Designing a nanobody against a molybdopterin synthase sulfur carrier subunit

The starting design was a 115-residue nanobody (VHH) set against the strands and neighbouring loops of the molybdopterin synthase sulfur carrier subunit from Marinococcus. All structures and binding effects described here were model predictions, and experiments might show something different.

Target sequence: MINVLCFAHMKDIFGGERLAINSGGIATVKDVLEHLKSAYDADVSGIMTAVNEEFAEESTPVSQGDTVALIPPVSGG

Starting nanobody: QLQLVESGGGLVQAGGSMRLSCAASRNIDNYLVGWHRQAPGKQRELVAKIFLGIKYLADSVKGRFTISRDNTKNTVYLQMNSLKVEDTAVYYCAAEDIDTGPTYWGQGTQVTVSS

Residues are numbered sequentially along each chain, not by an antibody scheme. The nanobody's CDR2 supplied much of the interface. Its Lys49, Phe51, Ile54 and Tyr56 gathered around target Phe55, while Phe51 and Leu52 lay against target Phe7, and the backbone of Lys55 hydrogen-bonded to the target's backbone. From CDR1, Leu32 touched target Met48 and Phe55. From CDR3, Glu96 and Ile98 met Val74 in the target's C-terminal tail.

Each variant was built on the current lead, meaning the best design up to that point, and was compared with it. A mutation was carried forward only when its variant improved predicted binding.

1. The first entry was binder Lys55 to Asn; relative to the starting design, predicted binding deteriorated. Lys55 had made backbone-to-backbone hydrogen bonds with target Glu53 and Phe55, and the variant could not be placed reliably on the target. Asparagine has the same backbone groups, so those contacts alone did not explain the loss.

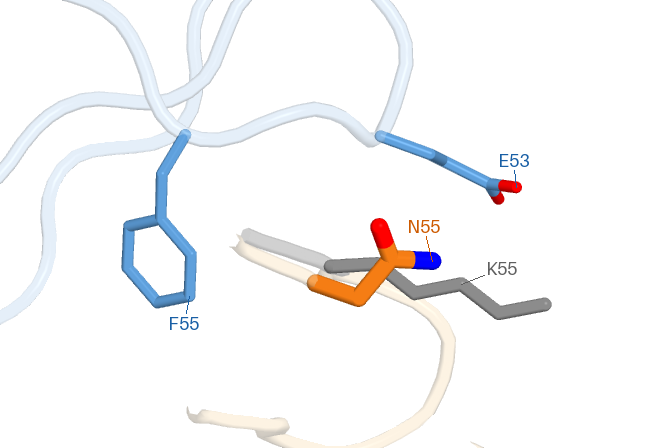
Binder Lys55 to Asn, with the old side chain in gray, the new one in orange, and target Glu53 and Phe55 in blue. Throughout, dashed lines are the polar contacts of just the one model drawn; the text goes by what most predictions agree on, which may be fewer bonds.

2. Here binder Ile54 to Arg and Glu96 to Asp lowered predicted binding sharply. Ile54 had rested on target Ala50, Glu53, Glu54 and Phe55, while Glu96 had touched target Val74 and hydrogen-bonded to the backbone of target Ser75. No dependable complex emerged. A charge in a partly nonpolar site or the shorter reach of aspartate could have been responsible.

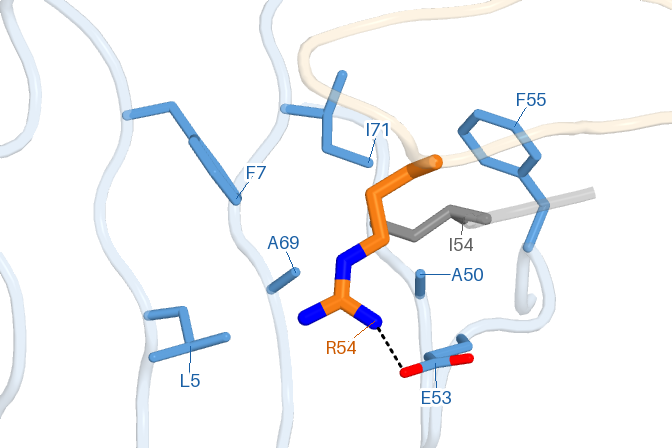
Binder Ile54 to Arg among target residues including Phe7, Ala50, Glu53 and Phe55.

3. Calculations indicated that binder Tyr56 to Val strongly disfavored complex formation. The tyrosine had leaned on target Phe55, and with valine the binding arrangement became uncertain. A small, branched side chain probably could not replace the broad contact that one aromatic ring offers another.

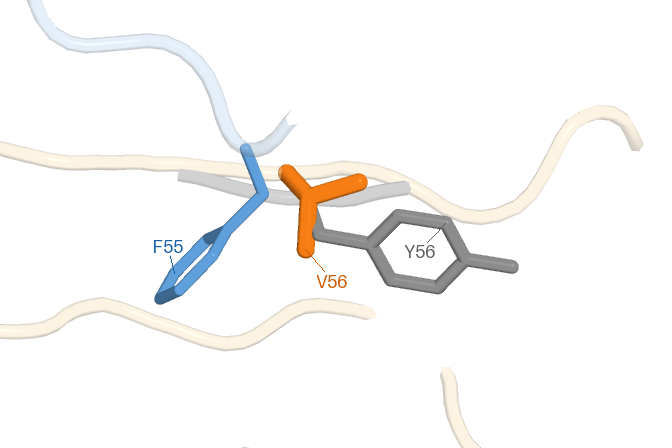
Binder Tyr56 to Val beside target Phe55.

4. The variant carrying binder Ile54 to Val was predicted to bind far worse. Valine is only one carbon smaller than the isoleucine that had covered target Ala50 and the stretch from Glu53 to Phe55, yet the model found no convincing placement. This suggested that the site needed adequate filling as well as hydrophobic character.

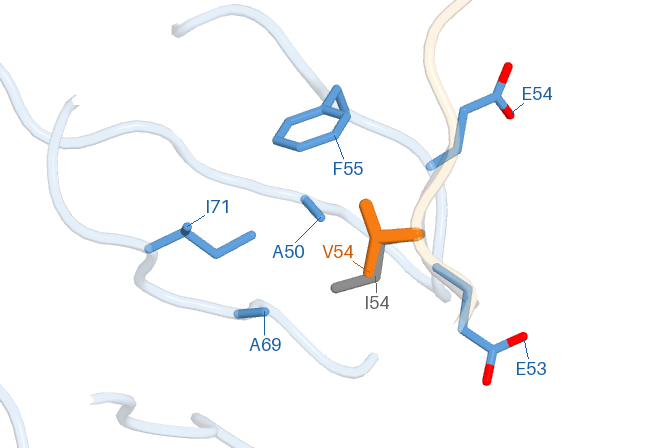
Binder Ile54 to Val near target Ala50, Glu53, Glu54, Phe55, Ala69 and Ile71.

5. With binder Lys49 to Thr and Lys55 to Tyr, computed binding weakened. Lys49 had lain against target Phe55, and Lys55 had paired with the target's backbone; the new contacts were too uncertain to read. Threonine lacks the long carbon chain that lysine can lay along a ring, but either mutation might have caused the decline.

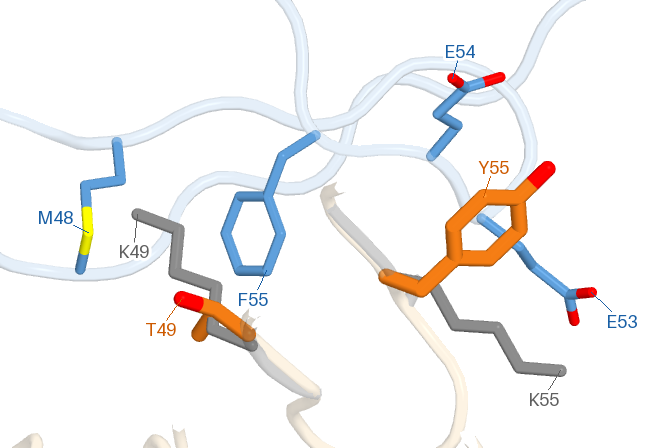
Binder Lys49 to Thr and Lys55 to Tyr, with target Met48, Glu53, Glu54 and Phe55.

6. Binder Gly53 to Gln and Asp99 to His were evaluated together, and the predicted effect was neutral. Gly53 had only grazed target Glu53, as Asp99 had target Ala8. Both new side chains settled against those same neighbours, so added contact did not by itself bring a gain. The starting design remained the current lead.

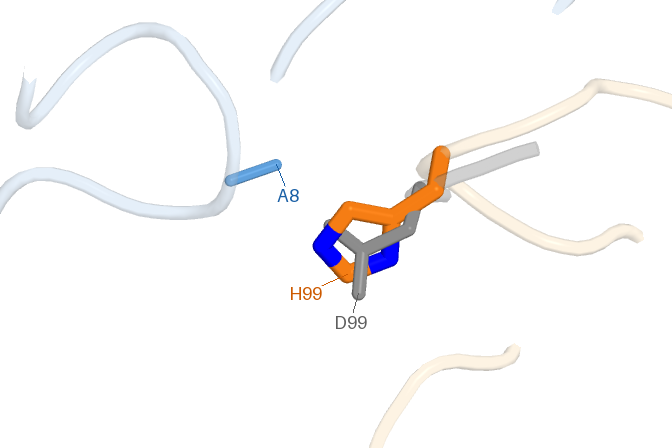
Binder Asp99 to His next to target Ala8.

7. The next entry combined binder Lys49 to Leu and Phe51 to Ile; relative to the current lead, modelled binding deteriorated greatly. Both original residues had touched target Phe55, and Phe51 had also reached target Phe7 and Ile71. The variant had no well-defined bound position. Losing the aromatic ring was a plausible cause, although this pair did not isolate it.

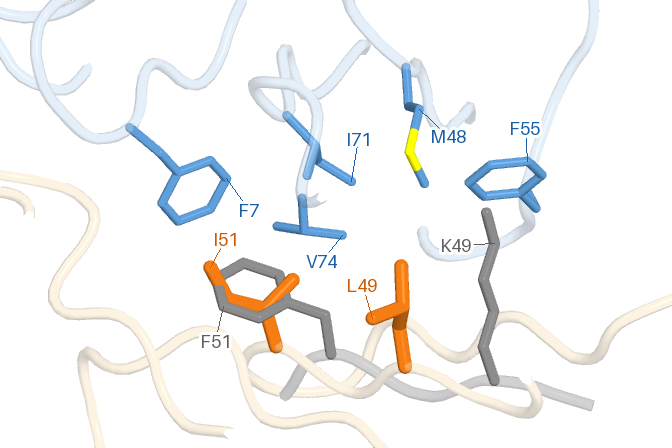
Binder Lys49 to Leu and Phe51 to Ile, with target Phe7, Met48, Phe55, Ile71 and Val74.

8. Here binder Phe51 to Val, made alone, lowered predicted binding steeply. The phenyl ring had spanned target Phe7, Phe55 and Ile71, and without it the model could not settle on a complex. Both variants with a branched aliphatic residue here fared badly, suggesting that this hydrophobic patch needed a large, flat partner.

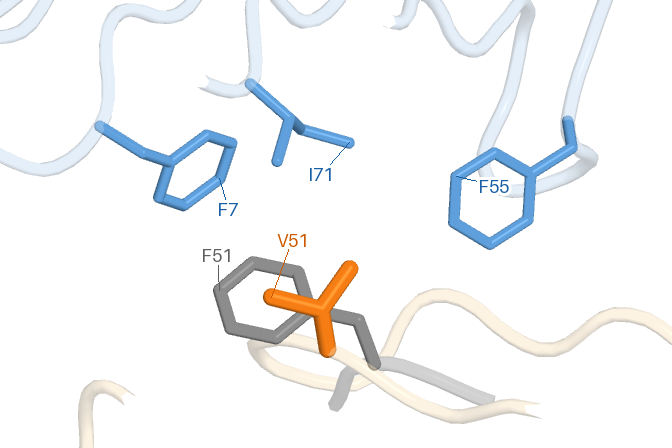
Binder Phe51 to Val facing target Phe7, Phe55 and Ile71.

9. Calculations indicated that binder Ile54 to Trp with Tyr56 to Leu disfavored complex formation. Both original side chains had contacted target Phe55, and their replacements could not be located with confidence. Tryptophan may have been too bulky, or leucine a poor substitute for the ring, although the setback was smaller than with valine at either position.

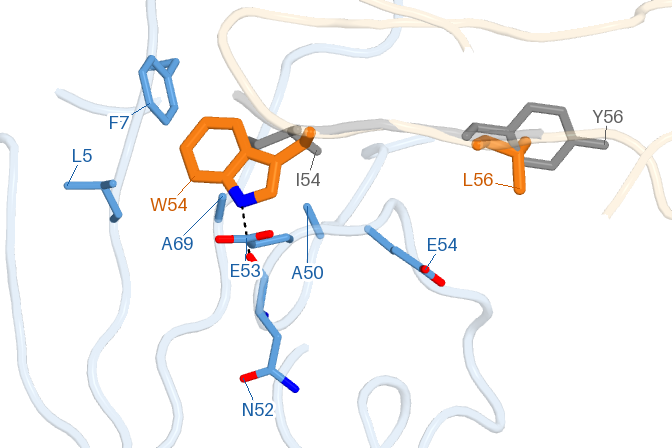
Binder Ile54 to Trp and Tyr56 to Leu, with target residues including Phe7, Ala50, Asn52 and Glu53.

10. The variant carrying binder Ile98 to Met was expected to bind worse. Ile98 had sat against target Ala8 and Val74, whereas the variant gave no trustworthy geometry. Methionine is also hydrophobic but more flexible, so the firmer, branched shape of isoleucine may have mattered.

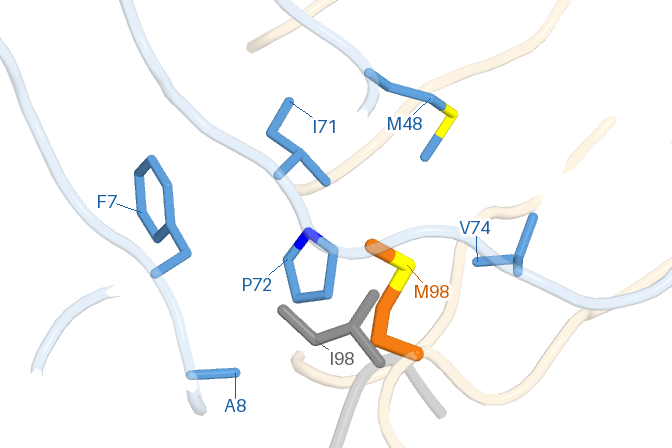
Binder Ile98 to Met among target residues including Ala8, Ile71, Pro72 and Val74.

11. With binder Gly53 to Arg, predicted binding improved. Where glycine had scarcely reached target Glu53, arginine lay against it and formed a salt bridge. Glutamine had also made contact in variant 6 without a net benefit, which pointed to the positive charge as the useful addition. This variant became the current lead.

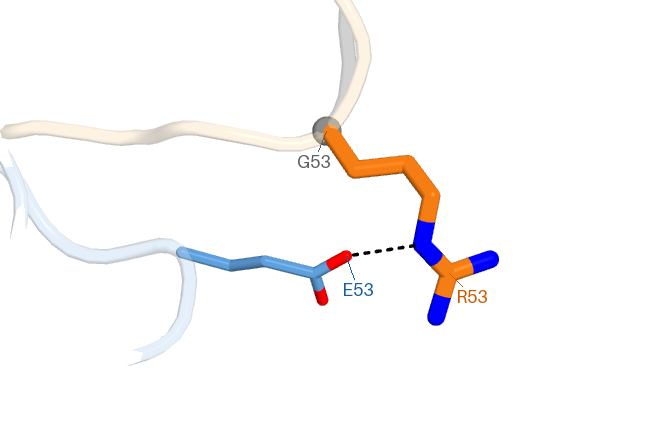
Binder Gly53 to Arg beside target Glu53.

12. Binder Leu32 to Gln was evaluated, and the prediction was strongly unfavorable. Leucine had nestled against target Met48 and Phe55, and with glutamine no reliable binding mode appeared. A polar amide among these nonpolar side chains would probably give up water without gaining compensating hydrogen bonds.

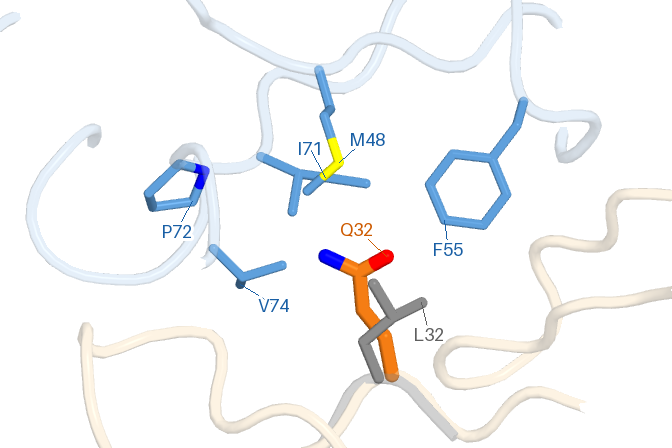
Binder Leu32 to Gln near target Met48, Phe55, Ile71, Pro72 and Val74.

13. For binder Ile54 to Phe, computed binding stayed about level with the current lead. The ring kept contact with target Ala50, Glu53 and Phe55, left target Glu54, and reached target Phe7, Asn52 and Ala69. The site evidently had room for a larger hydrophobic residue in this design, but the wider contact earned no advantage, and Ile54 was retained.

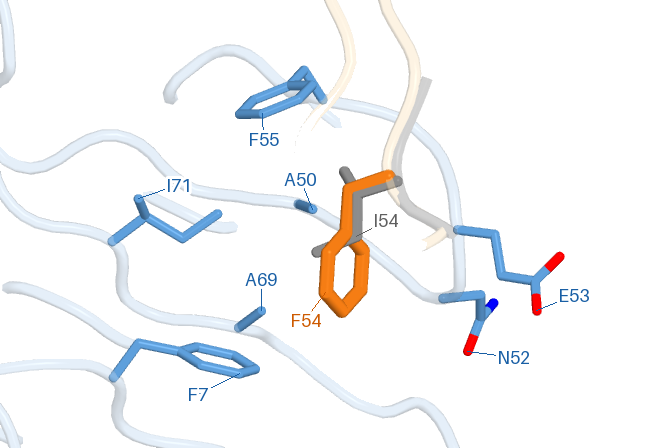
Binder Ile54 to Phe among target residues including Phe7, Ala50, Asn52, Phe55 and Ala69.

14. Here binder Leu32 to Ile raised predicted binding. Isoleucine stayed on target Met48 and exchanged target Phe55 for Val74. Elsewhere, binder Glu96 lost the lead's hydrogen bonds to the backbone of target Ser75 and Gly76, and binder Ile98 lost contact with target Ile71. The different branching may have fitted this nonpolar surface better, though the contacts did not clearly explain the gain. Ile32 joined Arg53 in the current lead.

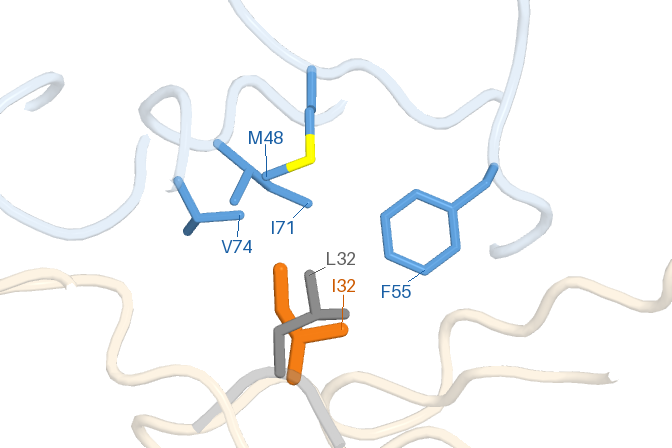
Binder Leu32 to Ile near target Met48, Phe55, Ile71 and Val74.

15. Calculations indicated that binder Lys49 to Arg with Arg53 to Leu disfavored complex formation. Arg49 still touched target Phe55, and Leu53 still touched target Glu53, but the salt bridge was gone. That loss was the likelier cause, in keeping with variants 6 and 11, although a cost from Arg49 could not be excluded.

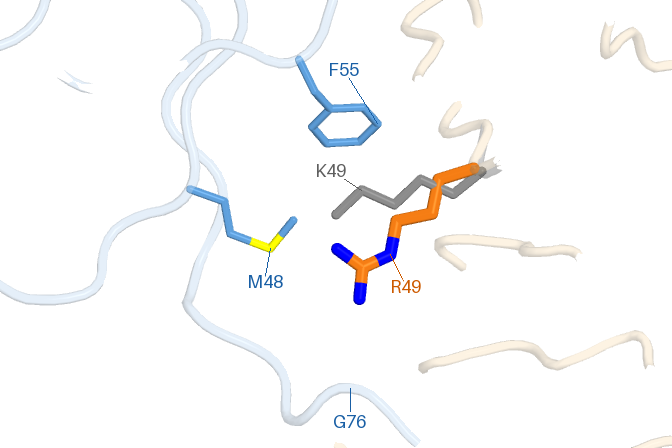
Binder Lys49 to Arg, with target Met48, Phe55 and Gly76.

16. The variant carrying binder Glu96 to Thr and Thr103 to Asp was predicted to bind better. In the current lead, Glu96 had merely rested on target Val74. Thr96 kept that contact, touched target Gly76, and hydrogen-bonded to target Ser75 and the backbone of target Gly76 and Gly77. Asp103 also hydrogen-bonded to target Ser75, whereas Thr103 had lacked a steady partner. In addition, binder Ile32 met target Gly76, and framework His36 lay against target Gly77 and hydrogen-bonded to its backbone. The pair appeared to secure the tail, whose glycines offer mainly backbone groups, though neither mutation could be credited alone. Both were carried forward.

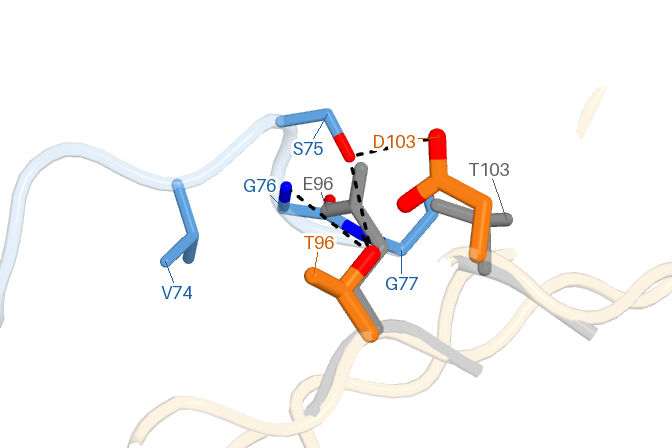
Binder Glu96 to Thr and Thr103 to Asp alongside target Val74, Ser75, Gly76 and Gly77.

17. With binder Ile54 to Phe, now made in the updated lead, modelled binding weakened. The ring reached the same target residues as in variant 13. Binder Ile32, Ile98 and Trp105 gained contact with target Val74, Pro72 and Gly77, respectively. However, binder Arg53 lost its salt bridge, Ile32 left target Met48, and Ile98 left target Ile71. The larger ring may have shifted the interface in a way that this design tolerated less well than the earlier one.

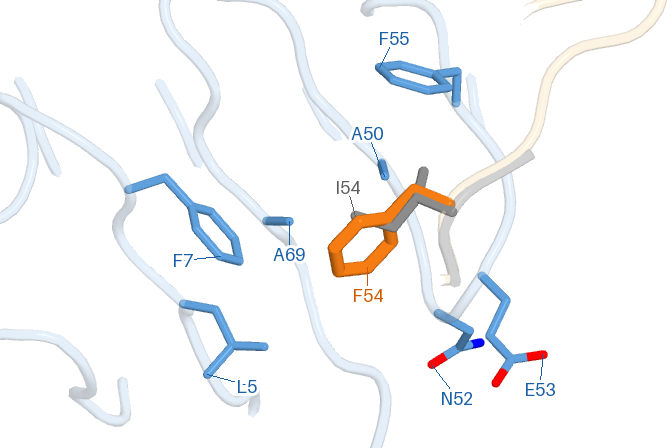
Binder Ile54 to Phe among target residues including Leu5, Phe7, Ala50, Glu53 and Phe55.

The best design overall was variant 16, which carried Leu32 to Ile, Gly53 to Arg, Glu96 to Thr and Thr103 to Asp. It was predicted to bind far better than the starting nanobody, and its interface was modelled with confidence.

Final nanobody: QLQLVESGGGLVQAGGSMRLSCAASRNIDNYIVGWHRQAPGKQRELVAKIFLRIKYLADSVKGRFTISRDNTKNTVYLQMNSLKVEDTAVYYCAATDIDTGPDYWGQGTQVTVSS

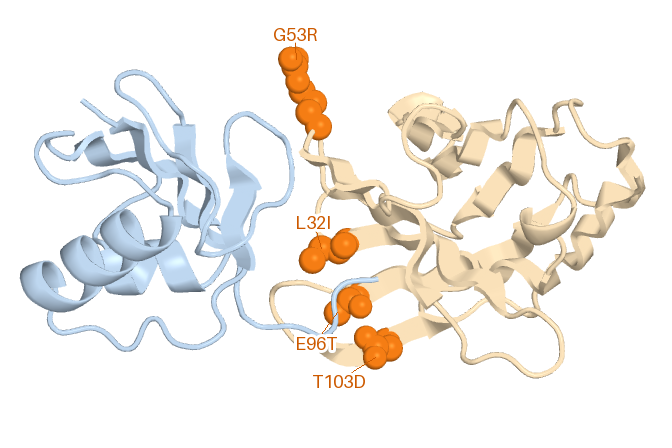
The whole final complex, with the target in pale blue, the binder in pale orange, and side chains that differ from the start as orange spheres.

Taken together, the predictions favored a binder that preserved its CDR2 core around target Phe7, Phe55 and Ile71. That meant aromatic rings at binder positions 51 and 56 and isoleucine at 54, where phenylalanine was at best neutral. Binder Lys49 and Lys55 were best left in place, although Lys49 was never changed alone. Isoleucine was preferred at binder position 32, against target Met48, and at 98, against target Ala8.

Around that core, the predictions favored specific polar partners: a positive charge at binder position 53 for target Glu53, and the short hydrogen-bonding pair Thr96 and Asp103, supported by His36, for the target's tail. They argued against shrinking binder positions 51, 54 or 56 to valine, placing a polar amide at 32, or trading the salt bridge for additional nonpolar contact.